Q: The target is a Tsi6 family immunity protein from Thalassolituus, or possibly one domain of it: MSDYNEKYDLLVSSAVAALEELKKFENQGSSYPWVESIKNQIEFIKTHAENRKNPVKELGNGKTFNYGIVSSRNLTSPDEEVLKDKLDDVTENLQNVWDD

The starting design is an antibody Fv: VH: QVQLQQPGAELVKPGASVKLSCKASGYPIKYYPMNWVKQRPGQGLEWIGNILALADSIHYNEKFKNKATLTVDTSSSTAYMQLSSLTSDDSAVYYCANFRKSKAYWGQGTLVTVSA VL: DIVMTQAAPSVPVTPGESVSISCRSSKSVVRSNGNTRLYWFLQRPGQSPQLLIYRASNRASGVPDRFSGSGSGTAFTLRISRVEAEDVGVYYCLQTAQPPYTFGAGTKLELK

Predicted starting complex, target first:
Amino acid sequence: MSDYNEKYDLLVSSAVAALEELKKFENQGSSYPWVESIKNQIEFIKTHAENRKNPVKELGNGKTFNYGIVSSRNLTSPDEEVLKDKLDDVTENLQNVWDD
Amino acid sequence: QVQLQQPGAELVKPGASVKLSCKASGYPIKYYPMNWVKQRPGQGLEWIGNILALADSIHYNEKFKNKATLTVDTSSSTAYMQLSSLTSDDSAVYYCANFRKSKAYWGQGTLVTVSA
Amino acid sequence: DIVMTQAAPSVPVTPGESVSISCRSSKSVVRSNGNTRLYWFLQRPGQSPQLLIYRASNRASGVPDRFSGSGSGTAFTLRISRVEAEDVGVYYCLQTAQPPYTFGAGTKLELK
């Protein structure tokens, strides 16, 4: 039971860290569609994890997130590695919540 | 209980293409990257790339970017790697592998032989 | 790209000896979350690689305690105490801190 809550806490924490890093890509109060896409996916993950619901299951059967390819196509400079690292942390914690 | 099943061998002609399969059982393929690794006879291991359906993430080693194409079919729990424009340098064993934190699973490898 | 260097291509040993195998990375393999993304694999003749060590120092399930890993940052060591005949094969380090993932060239453990 405590291990179960710990996995969701870690997922929430990584989602928060990714969202904070995403703020650096917002300019003048609006953001590009690719930033909004990643943000919406990470917020979906955060919200469900806060409620101890598996975000992958809540997304629906046969559906996947796509922040991996969206970030790969748009984060192409070395200065953008921190956001990539934070998104990878979210991916790892999603894998942990699925549980094998 | 986790298994990665690969065909044992493929004999192909220079200039052709081959599509190698890796069928995963005992875990949901969607959630974990599938890695592909090349090993020429008597030589070391080379990482080709990986694919993760969960986040729609694909990475290639630049050396293989124009040689290999990775796909995954989550409904059949099967990952694929297509190798194009085959030459004798492509003759090797090709492994699929799943690297999970404290565990790693490898297929038995497919020996690809490129021969005229 | 992170280059993984195993300086010794082979190490001859007598059964019962202890040996160390080195692996160095050209950049840190520690992710921002503190995890060291360094694996050690053994490939015995005619077999697929098998996992020995994950996160630089943790033994995989079923691996004898005579295998141990150490190091951090860019320098790593696999130690095998009291080498047995079944330990013969090629040892590879692998980093998964950032794509492309890269293996060391391997170190072959040979009985004298």

Where do they meet?

A: Mostly on the target's helices and its K63 to N66 loop. In VH, P28 and Y31 lie against target W98, L54 rests on target V56 and L94, and the backbone of positions 54 to 56 hydrogen-bonds to target F65, G68 and I69. VL R31 and R37 face the target's acidic D89 and E92. Numbering is sequential along each chain. All structures and binding effects here are computed, not measured.

Q: Each step is compared with the best design so far, initially the starting one. In what direction, if any, does VH Y31->N/L54->S/R100->Y move binding?

A: Sharply downward, the prediction says, and the complex cannot be placed reliably. Y31 in CDR-H1 covers target V56 and W98, L54 in CDR-H2 covers V56 and L94, and R100 in CDR-H3 has no lasting contact. Small polar replacements probably leave that hydrophobic patch exposed, though no single change can be blamed.

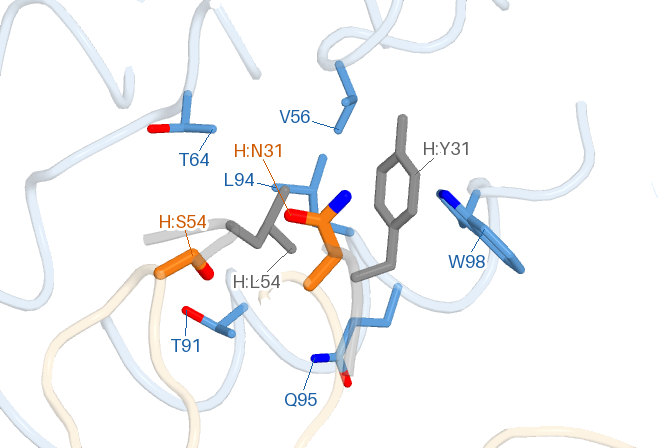
VH L54->S and Y31->N near target V56, L94 and W98, with old side chains gray, new ones orange and target residues blue. Throughout, dashed lines are the polar contacts of just the one model drawn; the discussion ignores those that don't recur across predictions.

Q: Is VH P28->I an upgrade or a downgrade?

A: A large predicted downgrade, with no dependable pose. P28 in CDR-H1 leans on target W98. Isoleucine is also nonpolar, so proline's ring shape or its restraint on the loop may be what counts.

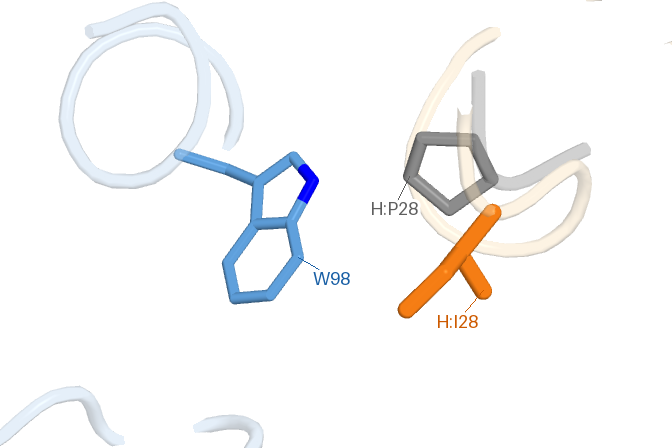
VH P28->I beside target W98.

Q: Is VH P33->Y/L54->R with VL R31->K favourable?

A: No, it is predicted to be strongly unfavourable, and the pose becomes uncertain. VH P33 only grazes target Q95. Arginine at VH 54 brings charge to a hydrophobic spot, while lysine may not reproduce VL R31's salt bridges to target D89 and E92 and its bond to the D85 backbone. These effects cannot be separated.

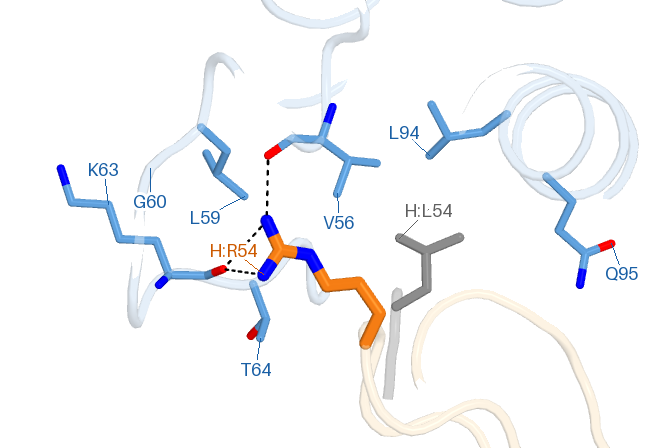
VH L54->R among target V56, K63, T64, L94 and Q95.

Q: Does VH Y32->R favour or disfavour binding?

A: Neither, by prediction, so the best design so far stands. Y32 in CDR-H1 rests on target Q95, whereas arginine just brushes Q95 and D100. VH P28 loses target W98 and VH Y31 loses its backbone bond to Q95, but VH D56 gains a backbone bond with target F65. These shifts may roughly cancel.

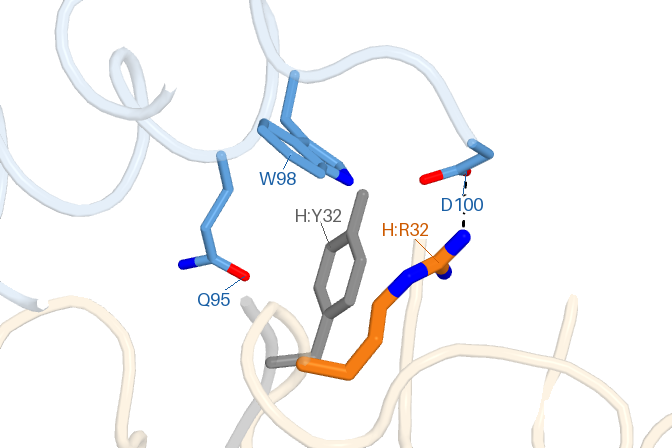
VH Y32->R near target Q95, W98 and D100.

Q: Which way does VH K30->A move binding?

A: Downward in the prediction. K30 in CDR-H1 hydrogen-bonds to the backbone of target K63, which alanine's side chain cannot do. That may explain the drop, but the variant gives no reliable pose to check.

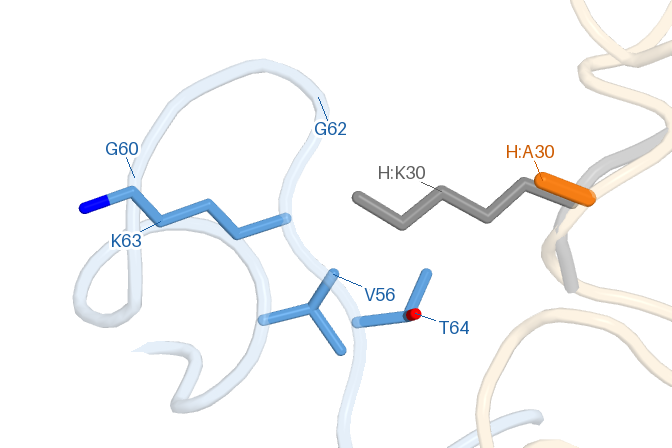
VH K30->A near target G62, K63 and T64.

Q: Is VH K30->D with VL N33->S/R37->K an upgrade or a downgrade?

A: A steep computed downgrade, with the docking left unclear. Aspartate cannot donate VH K30's bond to the target K63 backbone. In CDR-L1, serine shortens N33, which touches target D89, and lysine alters the salt bridge from R37 to target E92. Any of these could contribute.

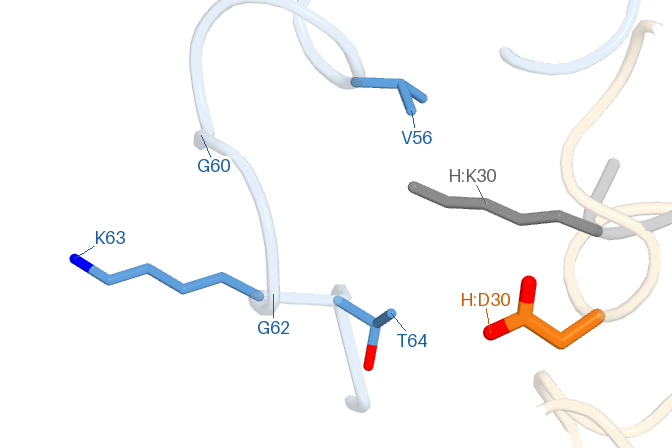
VH K30->D near target G62, K63 and T64.

Q: Is VH D56->F/S57->Q with VL S32->K favourable?

A: No, binding is expected to be much weaker, and no trustworthy pose emerges. VH D56 lies against target N66 and I69, VH S57 skims G68, and VL S32 skims D85, K86 and D89. All three replacements are larger, so crowding is plausible.

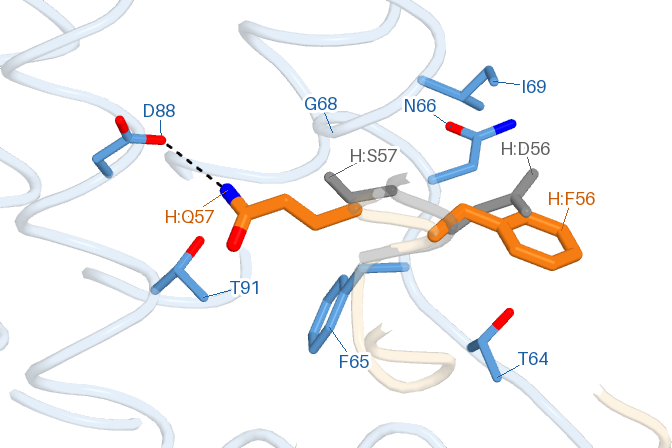
VH D56->F and S57->Q near target F65, N66, G68 and I69.

Q: Does VH S57->D favour or disfavour binding?

A: It heavily disfavours predicted binding and leaves the pose unresolved. Serine's light touch on target G68 hardly explains so large an effect. This CDR-H2 position may have little room for anything bigger.

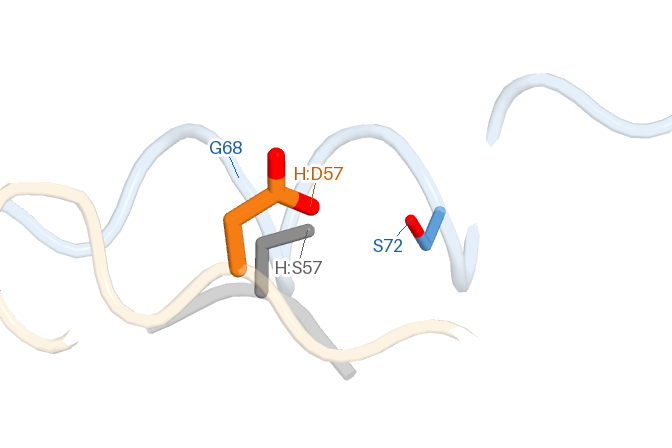
VH S57->D near target G68 and S72.

Q: In what direction does VH P28->R move binding?

A: Far downward, as modelled, with no settled pose. Arginine could in principle stack on target W98, yet it fares badly, as isoleucine does. Both results suggest a need for proline itself.

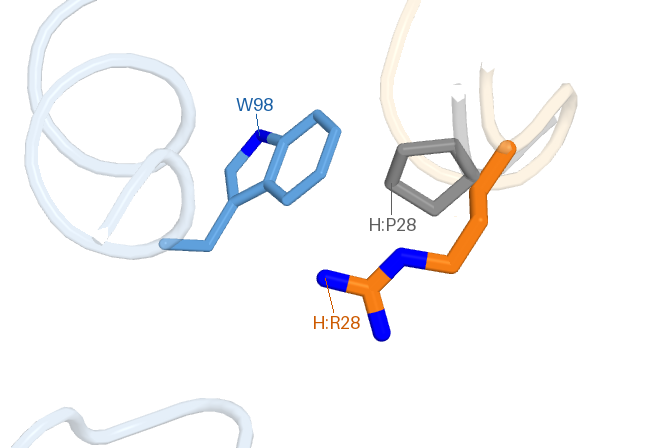
VH P28->R beside target W98.

Q: Is VL N35->Y an upgrade or a downgrade?

A: A major predicted downgrade, without a credible pose. N35 makes only glancing contact with target E92, so the contacts do not explain it. A bulky ring might disturb CDR-L1, which carries VL R31 and R37.

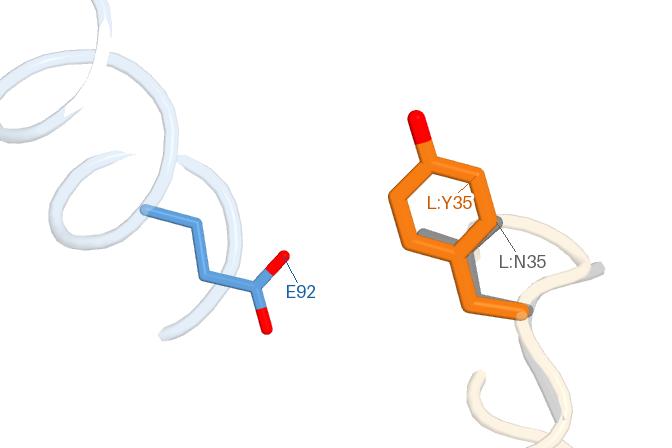
VL N35->Y, laid onto the earlier design's pose, near target E92.

Q: Is VH L54->I favourable?

A: No, it is computed to be very unfavourable, and the placement is uncertain. Leucine fits against target V56 and L94 while its backbone pairs with F65. Isoleucine is the same size but branches nearer the backbone, so shape appears to matter as well as hydrophobicity.

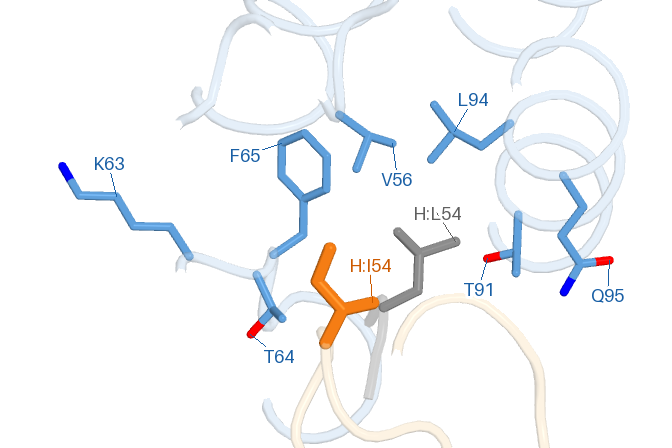
VH L54->I, laid onto the earlier design's pose, among target V56, F65 and L94.

Q: Does VH D56->N favour or disfavour binding?

A: It disfavours binding in the prediction. Asparagine keeps aspartate's contacts with target N66 and I69, including the backbone bond, and adds hydrogen bonds to target T64 and the F65 backbone. The contacts do not account for the decline, and extra hydrogen bonds evidently guarantee nothing.

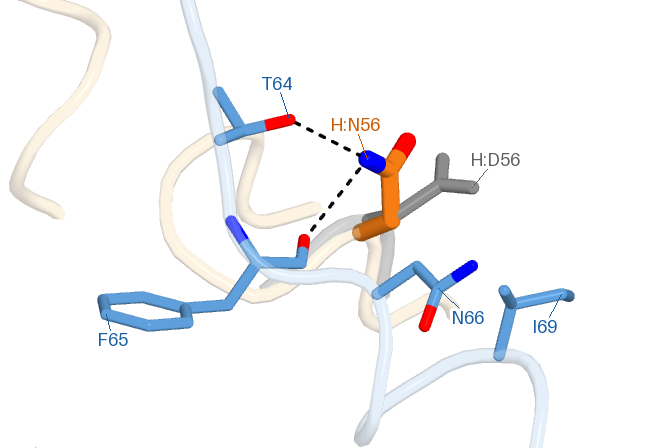
VH D56->N near target T64, F65, N66 and I69.

Q: Which way does VH K30->A/Y32->P/A55->E move binding?

A: Steeply downward, by prediction, with no firm pose. K30->A is already unfavourable alone. Proline removes Y32's ring from target Q95 and may bend CDR-H1. Glutamate puts a long side chain where A55 in CDR-H2 meets target Y67 and G68. Their shares are unknown.

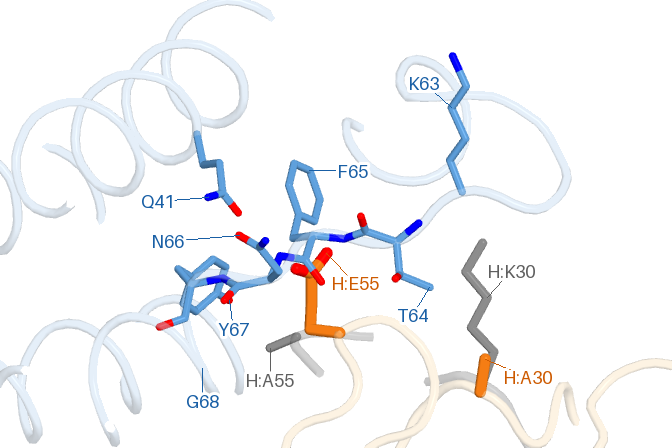
VH A55->E and K30->A, laid onto the earlier design's pose, near target K63, Y67 and G68.

Q: Is VH Y31->M/A55->D with VL A97->L an upgrade or a downgrade?

A: A predicted upgrade, and all three changes carry forward as the best design so far. VH M31 keeps tyrosine's contacts with target V56 and W98 and the backbone bond to Q95, as suits a flexible nonpolar side chain. VH D55 keeps alanine's contact with target Y67 and backbone bond with G68, while also pressing on G68 and hydrogen-bonding to T91. VL 97 in CDR-L3 has no lasting target contact before or after.

Elsewhere, VH S57 settles onto target G68 and VH K30 loses its bond to K63, so that bond seems dispensable here. No one change can take the credit.

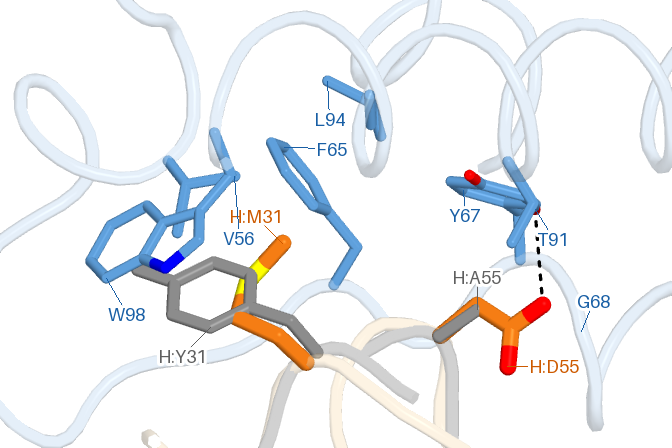
VH A55->D and Y31->M near target V56, Y67, G68, T91 and W98.

Q: Is VH D56->G favourable?

A: Yes, it is predicted to be favourable, and it joins the best design so far. Aspartate's contacts with target N66 and I69 give way to a backbone bond between glycine and target F65. VH D55 gains a backbone bond with target Y67, and VH M31 now rests on target Q95. Glycine may let CDR-H2 bend closer to the target, which asparagine or phenylalanine would not, although those are tested in the starting design. It also removes a negative charge beside VH D55.

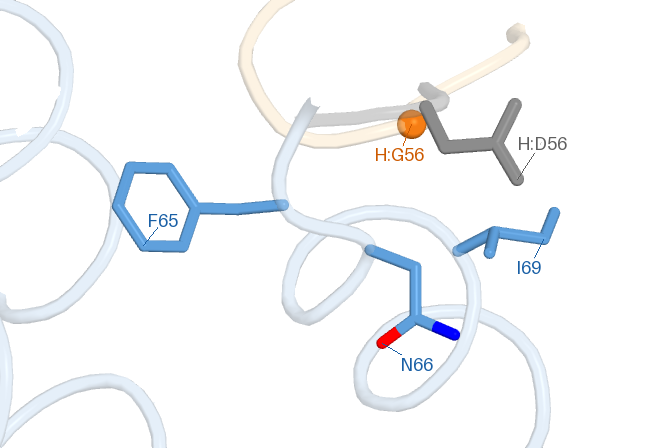
VH D56->G near target F65, N66 and I69.

Q: Which design is best overall?

A: The one carrying VH Y31->M/A55->D/D56->G and VL A97->L. It has a confidently modelled interface and far better predicted binding than the start: VH: QVQLQQPGAELVKPGASVKLSCKASGYPIKMYPMNWVKQRPGQGLEWIGNILALDGSIHYNEKFKNKATLTVDTSSSTAYMQLSSLTSDDSAVYYCANFRKSKAYWGQGTLVTVSA VL: DIVMTQAAPSVPVTPGESVSISCRSSKSVVRSNGNTRLYWFLQRPGQSPQLLIYRASNRASGVPDRFSGSGSGTAFTLRISRVEAEDVGVYYCLQTLQPPYTFGAGTKLELK

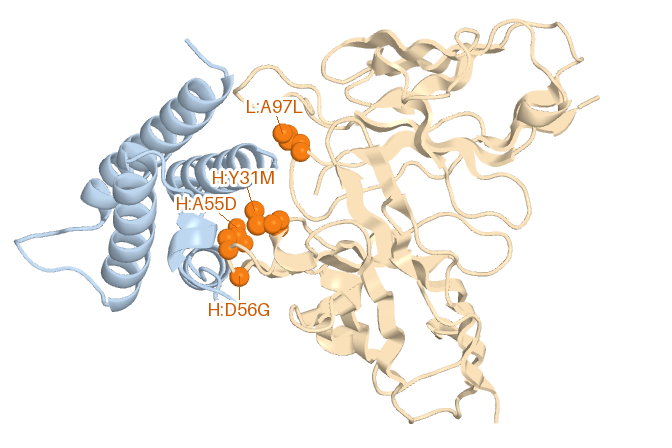
The whole final complex, with the target pale blue, the binder pale orange and side chains that differ from the start as orange spheres.

Q: What does this target want from a binder?

A: The predictions favour well-shaped nonpolar side chains over target V56, L94 and W98: proline at VH 28, leucine at VH 54, and methionine or tyrosine at VH 31. They favour a CDR-H2 backbone paired with target F65, Y67 and G68, with glycine at VH 56 and serine at VH 57. In the best design, VH D55 bonds to target T91, despite sitting near the like-charged target D88.

That design also keeps polar partners along the target's helical face: VH Y32 for D99, VH K101 for N96, and VL R31 and R37 for D89 and E92, though those arginines are never changed alone.

The predictions argue against replacing VH P28 or L54, even with isoleucine, against trimming VH K30 to alanine, and against aspartate at VH 57 or tyrosine at VL 35, however slight the original contacts at those two positions look.